# Reading a nanobody interface on a bacterial nucleotidyl transferase domain

The starting design was a nanobody that sat against a bacterial polymerase nucleotidyl transferase domain-containing protein, mainly through its CDR3 loop. All structures and binding effects here are model predictions, not experimental findings.

Target sequence: MDQRQIEKPIKKFLSSIPKHVKVEKVVLFGSFSKNKATTASDIDVFIVSNSFIKWDEDKRLDMLYKASRFIEPEIHPWGITLDEWQSANEFSLIGQARKKGKSINYDP

Starting nanobody: QVQLVESGGGLVQPRGSLRLSCAASGFTSRIYYMSWYRQAPGKEREMVSTINLLDGSTNYSDSVKGRFTISRDNAKNTVYLHMNSLKPEDTAVYYCNAQTLYGSPWGQGTQVTVSS

Computed backbone of the complex, before any changes:
Amino acid sequence: MDQRQIEKPIKKFLSSIPKHVKVEKVVLFGSFSKNKATTASDIDVFIVSNSFIKWDEDKRLDMLYKASRFIEPEIHPWGITLDEWQSANEFSLIGQARKKGKSINYDP
Amino acid sequence: QVQLVESGGGLVQPRGSLRLSCAASGFTSRIYYMSWYRQAPGKEREMVSTINLLDGSTNYSDSVKGRFTISRDNAKNTVYLHMNSLKPEDTAVYYCNAQTLYGSPWGQGTQVTVSS
Repeated sequence: MDQRQIEKPIKKFLSSIPKHVKVEKVVLFGSFSKNKATTASDIDVFIVSNSFIKWDEDKRLDMLYKASRFIEPEIHPWGITLDEWQSANEFSLIGQARKKGKSINYDP
Repeated sequence: QVQLVESGGGLVQPRGSLRLSCAASGFTSRIYYMSWYRQAPGKEREMVSTINLLDGSTNYSDSVKGRFTISRDNAKNTVYLHMNSLKPEDTAVYYCNAQTLYGSPWGQGTQVTVSS
């Protein structure tokens, strides 16, 4: 999937995140392998925000999936804190996104 | 606190079949991907197959495509590796790996030996 093709869906998703969630970084990443095009219609995105510090994983996912509703292509969002982004094991989902992901600039 | 338990390894003749199991327990966070890796003596550990537990999509190394199938039992947090048309070069310790948001735990491995 071309990065330009996902720019509009990503902006729509980000605009749907509640304003009290201060987004500090947005990182795109694809499937687990570089040759993963078979289900590449889905957009995997990390939302880095210290607003998540007191939220458990399920609360973060519930809010982010609500913000992603009715968006095509489908967005699979993950909410993490800055510490989690920086310190997670290199082979974890976060670690793979840190290695292979692409940070994007967005106009809040 | 995350535990992966592999089973189903053993000695098998060429062109035989074997099913490996990997049961996951003790998780406090969701598992998003489960994978099989293998390591033959004197070689580096290599990916064999991966399954995305969110959407069920699968991926295979070229050396096993068409012969191996990864599948899952969502109710039991278990994945399987169905190995068909086994060859002596498939001899290895097979390791299960889970990928969570924060970590990537490994099982202890199960030996598969394909004798000629």

Numbering is sequential along each chain, not by an antibody scheme. The binder's Leu101 lay among hydrophobic target residues including Phe46, Trp78, Leu93 and Ile94, while CDR3's backbone hydrogen-bonded to the target's Ser92–Ile94 stretch. In CDR1, Arg30 formed a salt bridge with target Asp58.

Each candidate mutated the binder of the best design so far, and was set aside unless noted.

## 1. Positions 32 and 104

With phenylalanine in place of Tyr32 and alanine in place of Ser104, predicted binding improved, and both mutations were carried forward. Each removed a hydroxyl: Phe32 still lay against target Trp78 and Leu93, and Ala104 against target Phe91. The pose shifted, and losses included the hydrogen bond to target Glu57 and the Asp58 salt bridge. Less polar groups may have suited these hydrophobic neighbours.

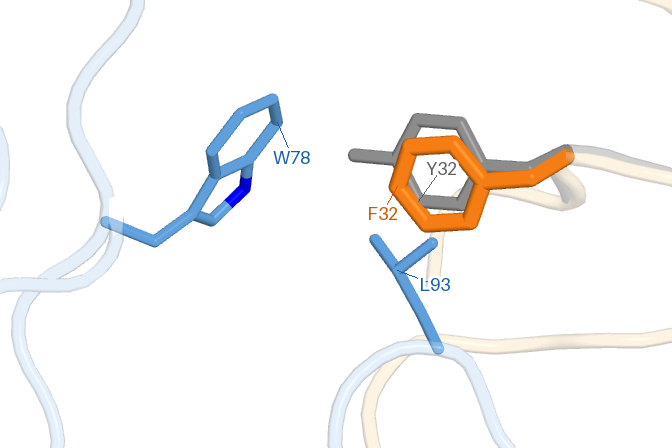
Phenylalanine (orange) in place of Tyr32 (gray, overlaid on the new pose) near target Trp78 and Leu93 (blue). In every panel, a dashed line is a polar contact in that particular model; some don't hold up in repeat predictions, and the text doesn't count them.

## 2. Positions 30 and 33

Serine in place of Arg30, with phenylalanine in place of Tyr33, was predicted to weaken binding. Ser30 lost a faint contact with target Trp78, and position 33 merely brushed target Leu93 instead of Lys34. Such marginal contacts explained little.

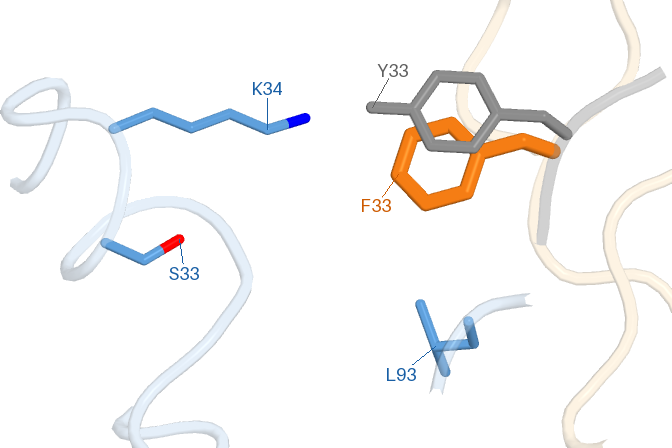
Phenylalanine in place of Tyr33 near target Lys34 and Leu93.

## 3. Positions 33 and 99

Carrying phenylalanine in place of Tyr33 and methionine in place of Gln99, this candidate roughly matched the best design so far in predicted binding. Both new side chains reached the target's Phe32, but Met99 lacked glutamine's hydrogen bond to the target's Phe91 backbone. Gain and loss perhaps cancelled.

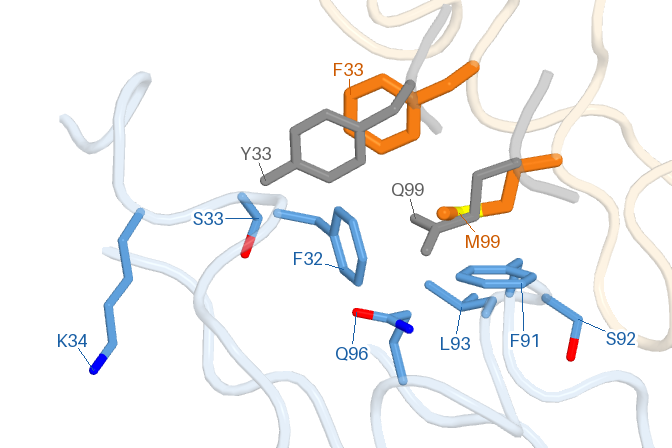
Methionine in place of Gln99 and phenylalanine in place of Tyr33 near target Phe32, Phe91 and Leu93.

## 4. Positions 101 and 102

With tryptophan in place of Leu101 and methionine in place of Tyr102, predicted binding trailed far behind the best design so far. Trp101 reached target Glu57 and Ile80 but lost Phe46, Trp78 and Leu93, suggesting that it was too bulky for leucine's niche. Met102 lacked tyrosine's hydrogen bond to target Glu57.

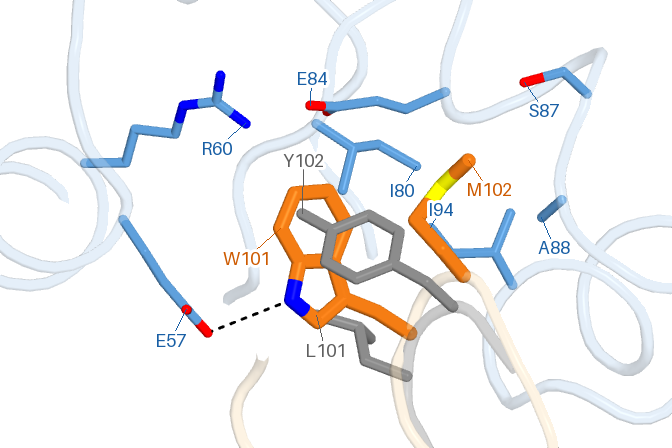
Tryptophan in place of Leu101 and methionine in place of Tyr102 near target Glu57, Ile80 and Ile94.

## 5. Positions 30, 33, 52 and 102

With serine in place of Arg30, tryptophan in place of both Tyr33 and Asn52, and leucine in place of Tyr102, predicted binding deteriorated sharply. No reliable pose emerged. Of the residues replaced, only Tyr102 had been closely engaged, at target Glu57, Glu84 and Ile94, making its loss one suspect.

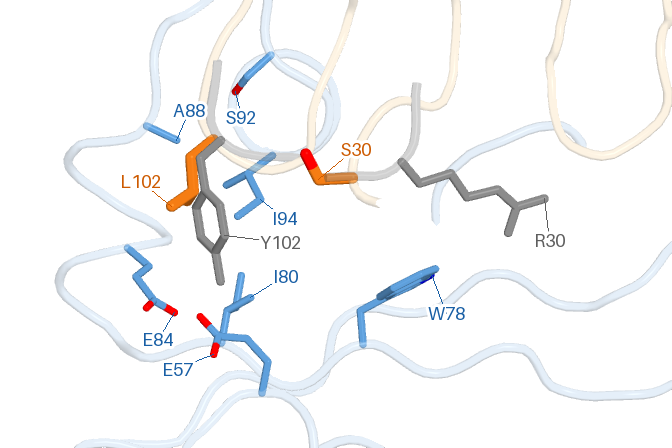
Leucine in place of Tyr102 and serine in place of Arg30, with target Trp78, Glu84 and Ile94.

## 6. Positions 52 and 103

Serine in place of Asn52, with isoleucine in place of Gly103, was predicted to weaken binding. Ser52 lost a glancing contact with target Lys34, while Ile103, like glycine, only skirted target Asn89 and Ser92. The contacts gave no clear cause.

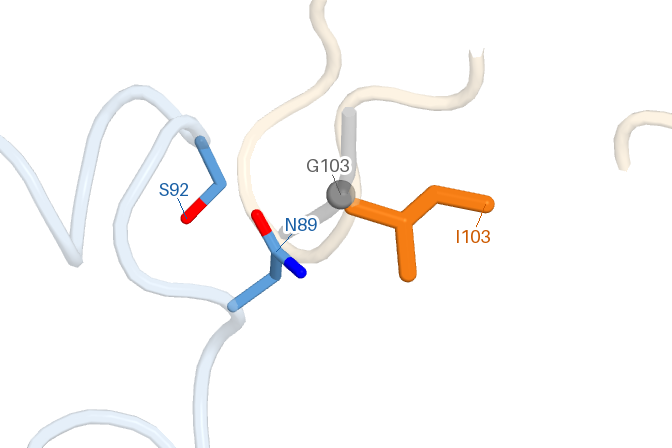
Isoleucine in place of Gly103 near target Asn89 and Ser92.

## 7. Positions 30, 58, 99 and 101

Carrying serine in place of Arg30, alanine in place of Thr58, methionine in place of Gln99 and glutamate in place of Leu101, this candidate fell far short in predicted binding. Its pose was uncertain. Burying a charge among leucine's hydrophobic partners would plausibly be costly.

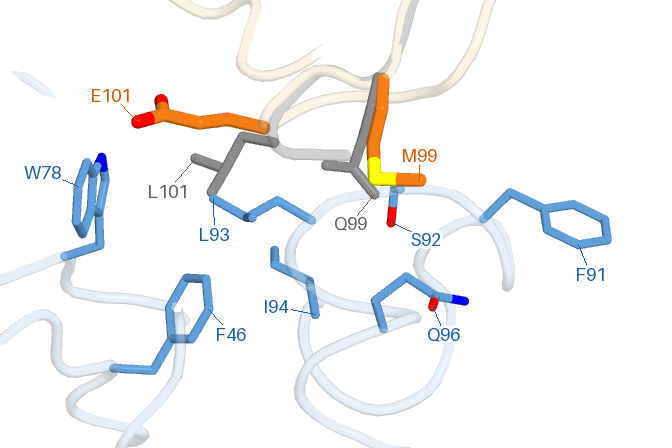
Glutamate in place of Leu101 and methionine in place of Gln99, overlaid on the earlier pose near target Trp78 and Leu93.

## 8. Positions 33, 52, 101 and 103

With valine in place of Tyr33, glutamine in place of Asn52, and serine in place of both Leu101 and Gly103, predicted binding lagged badly. Ser101 kept the backbone hydrogen bonds but none of leucine's packing against target Phe46, Trp78, Leu93 and Ile94. The other positions had contributed little contact, so this seemed the likeliest cause.

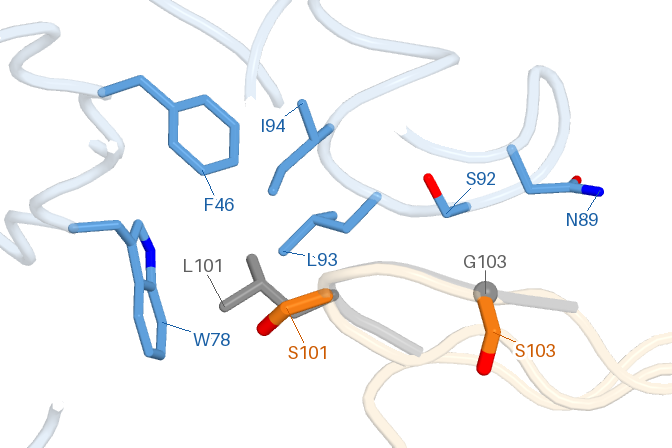
Serine in place of Leu101 and Gly103 near target Trp78, Asn89 and Ile94.

## 9. Positions 32, 55, 99 and 104

With tyrosine in place of both Phe32 and Asp55, glutamate in place of Gln99 and serine in place of Ala104, predicted binding deteriorated greatly. The complex could not be placed reliably. Removing Asp55's salt bridge to target Lys34, or adding charge beside target Leu93, may have contributed.

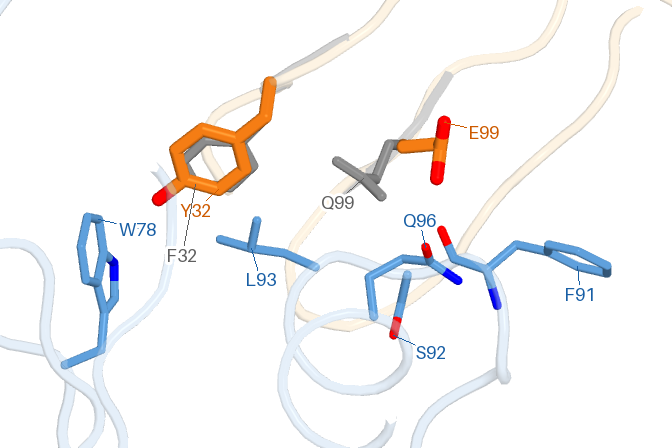
Glutamate in place of Gln99 and tyrosine in place of Phe32, overlaid on the earlier pose near target Trp78 and Leu93.

## 10. Positions 32 and 100

Tryptophan in place of Phe32, with phenylalanine in place of Thr100, was predicted to weaken binding. Trp32 retained target Trp78 and Leu93, and position 100 still bonded to target Leu93 backbone to backbone. The larger rings found no new partners; although binder Trp106 reached target Phe91, the decline went unexplained.

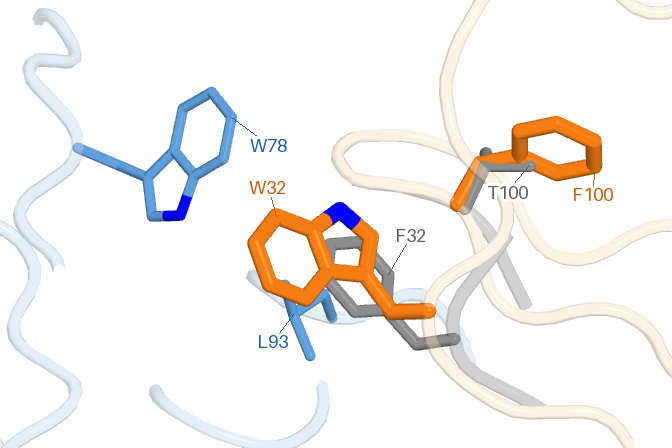
Tryptophan in place of Phe32 and phenylalanine in place of Thr100 near target Trp78 and Leu93.

## 11. Positions 33, 53, 99 and 103

Carrying phenylalanine in place of Tyr33, methionine in place of both Leu53 and Gln99, and aspartate in place of Gly103, this candidate outperformed the best design so far in predicted binding. All four mutations were carried forward.

Met99 traded a hydrogen bond for broader packing, against target Phe91, Ser92, Leu93 and Gln96. The binder's framework residues Tyr37 and Trp106 also settled against Phe91, though Leu101 lost target Phe46. Enclosing Phe91 may have helped. Yet Phe33 and Met99 together had been neutral in candidate 3, so Met53 or Asp103 apparently mattered despite making little or no contact.

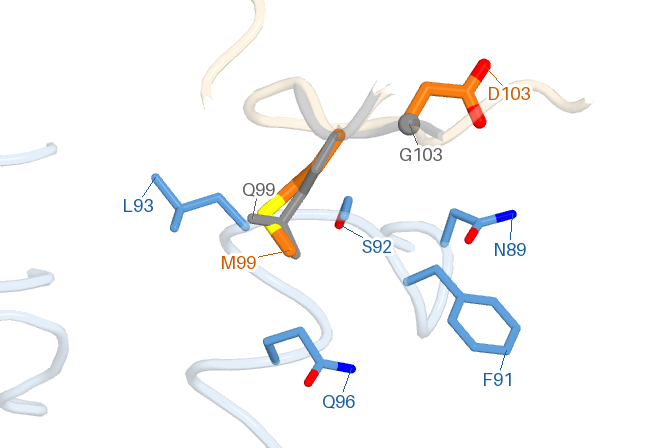
Methionine in place of Gln99 and aspartate in place of Gly103 near target Asn89, Phe91 and Gln96.

## 12. Positions 59, 100, 102 and 103

With threonine in place of Asn59, serine in place of Thr100, lysine in place of Tyr102 and asparagine in place of Asp103, predicted binding trailed the best design so far. Lys102 formed a salt bridge with target Glu84 but abandoned Ile80 and Ile94, and binder Tyr37 left target Phe91. The charge pair seemingly could not repay the lost packing.

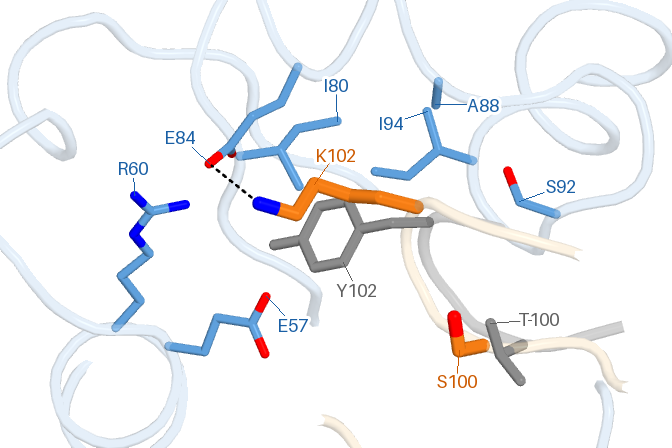
Lysine in place of Tyr102 and serine in place of Thr100 near target Ile80, Glu84 and Ile94.

## 13. Positions 32 and 101–103

With glycine in place of both Phe32 and Asp103, tyrosine in place of Leu101 and glutamate in place of Tyr102, predicted binding deteriorated steeply. No dependable pose remained. Three packing side chains had changed at once, and Glu102 might have repelled target Glu84.

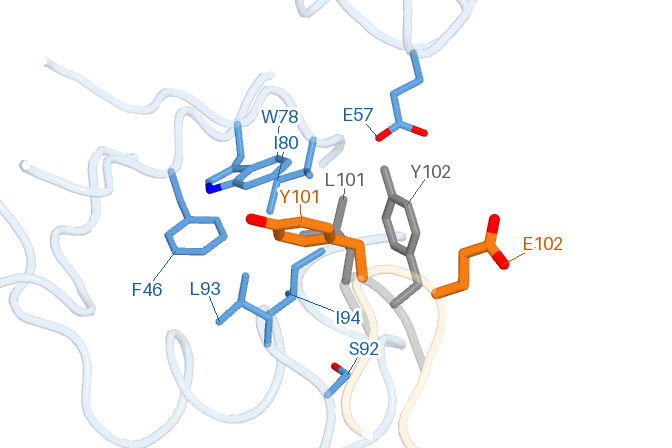
Tyrosine in place of Leu101 and glutamate in place of Tyr102, overlaid on the earlier pose near target Trp78 and Ile94.

## 14. Positions 32 and 33

Tyrosine in place of both Phe32 and Phe33 was predicted to weaken binding. Tyr32 kept target Trp78 and Leu93 without regaining its hydrogen bond, while Tyr33 met the target's Phe32. Hydroxyls lacking partners may have been costly to shield from water.

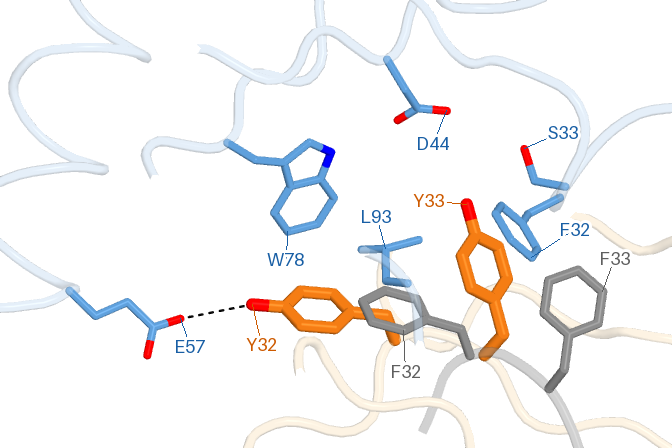
Tyrosine in place of binder Phe32 and Phe33 near target Phe32, Trp78 and Leu93.

## 15. Positions 101 and 104

Carrying glycine in place of Leu101 and tyrosine in place of Ala104, this candidate underperformed in predicted binding. Gly101 kept only backbone hydrogen bonds. Tyr104 reached target Asn89 and binder Phe33 met target Phe32, but binder Tyr37 and Trp106 left target Phe91. Lost hydrophobic packing probably outweighed the additions.

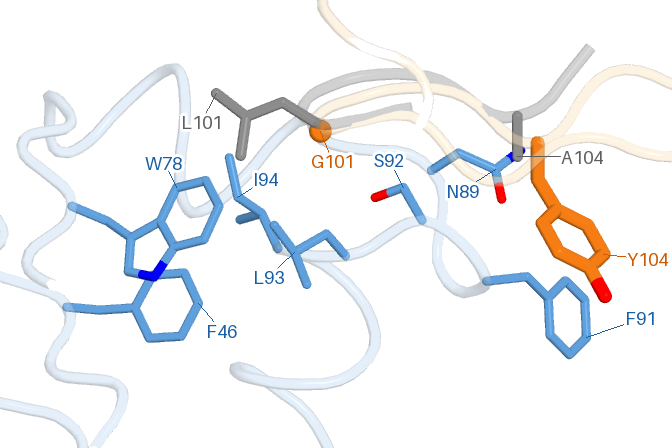
Glycine in place of Leu101 and tyrosine in place of Ala104 near target Trp78, Phe91 and Ile94.

## 16. Positions 32, 34, 54 and 103

With tyrosine in place of Phe32, isoleucine in place of Met34, and glycine in place of both Leu54 and Asp103, predicted binding fell behind. The mutated positions kept their contacts or still had none, yet binder Tyr37 and Trp106 lost target Phe91, suggesting an indirect effect.

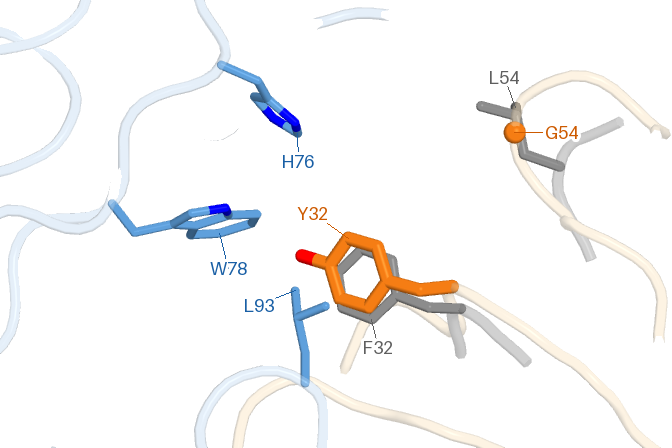
Tyrosine in place of Phe32 and glycine in place of Leu54, with target His76, Trp78 and Leu93.

## 17. Positions 100 and 104

With asparagine in place of Thr100 and lysine in place of Ala104, predicted binding deteriorated markedly. Both retained their contacts, but the pose moved: binder Arg30 gained a backbone hydrogen bond to target Glu57, while binder Tyr37 and Trp106 lost target Phe91. A long, charged side chain may have crowded that ring.

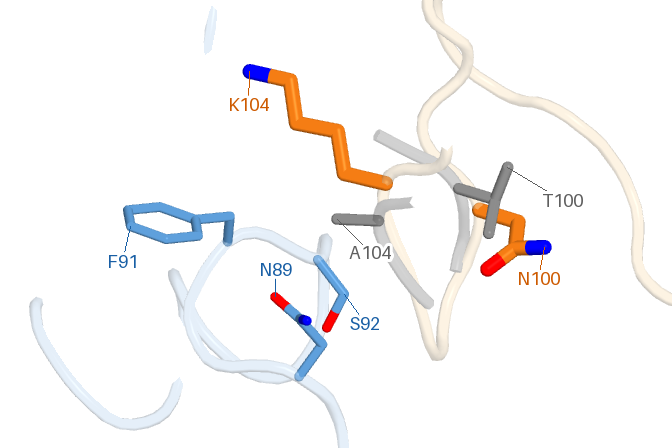
Lysine in place of Ala104 and asparagine in place of Thr100 near target Phe91 and Ser92.

## 18. Positions 101–104

Isoleucine in place of Leu101, tryptophan in place of both Tyr102 and Asp103, and serine in place of Ala104 were together predicted to weaken binding severely. The pose was unresolved. Added bulk and branching may have disrupted CDR3's fit.

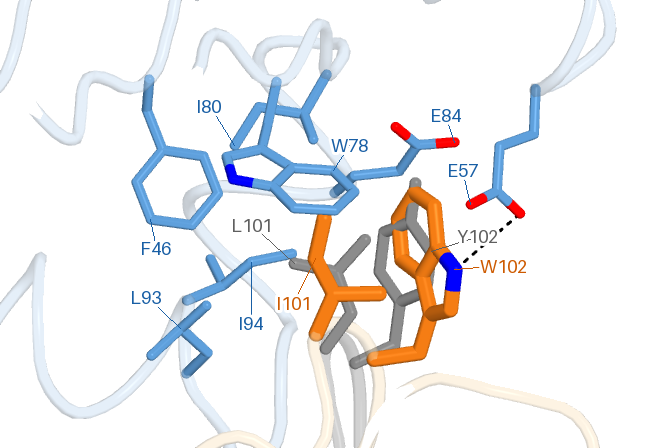
Tryptophan in place of Tyr102 and isoleucine in place of Leu101, with target Trp78, Ile80 and Ile94.

## What this target wants from a binder

Candidate 11 was best overall, combining Phe32, Phe33, Met53, Met99, Asp103 and Ala104. Its predicted binding far exceeded the starting design's, with moderate confidence in the interface.

Final nanobody: QVQLVESGGGLVQPRGSLRLSCAASGFTSRIFFMSWYRQAPGKEREMVSTINMLDGSTNYSDSVKGRFTISRDNAKNTVYLHMNSLKPEDTAVYYCNAMTLYDAPWGQGTQVTVSS

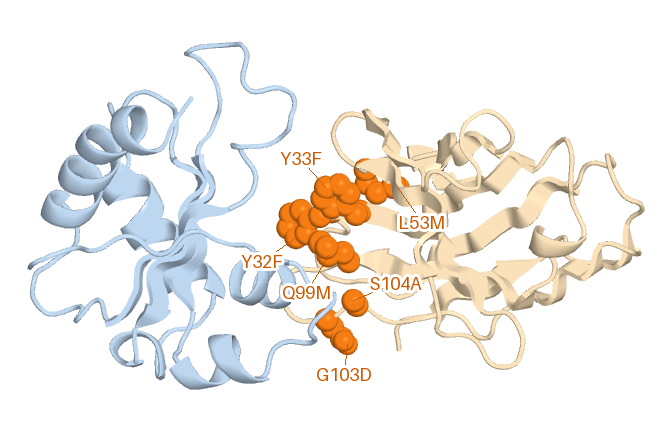
The final complex, target pale blue and binder pale orange, with side chains that differ from the start as orange spheres.

The predictions favored a CDR3 whose positions 100–102 hydrogen-bonded through their backbone to target Leu93, Ile94 and Asn89, reinforced by hydrophobic packing. Leucine at 101 and phenylalanine at 32 covered target Trp78 and Leu93, while tyrosine at 102 spanned target Ile80, Glu84 and Ile94. Around target Phe91, they favored a flexible, nonpolar methionine at 99 and a small alanine at 104, alongside binder Tyr37 and Trp106.

They disfavored shrinking, enlarging or charging position 101, replacing Tyr102, adding a hydroxyl or bulk at 32, and putting long side chains at 104. Because mutations always came in groups, these preferences remain inferences.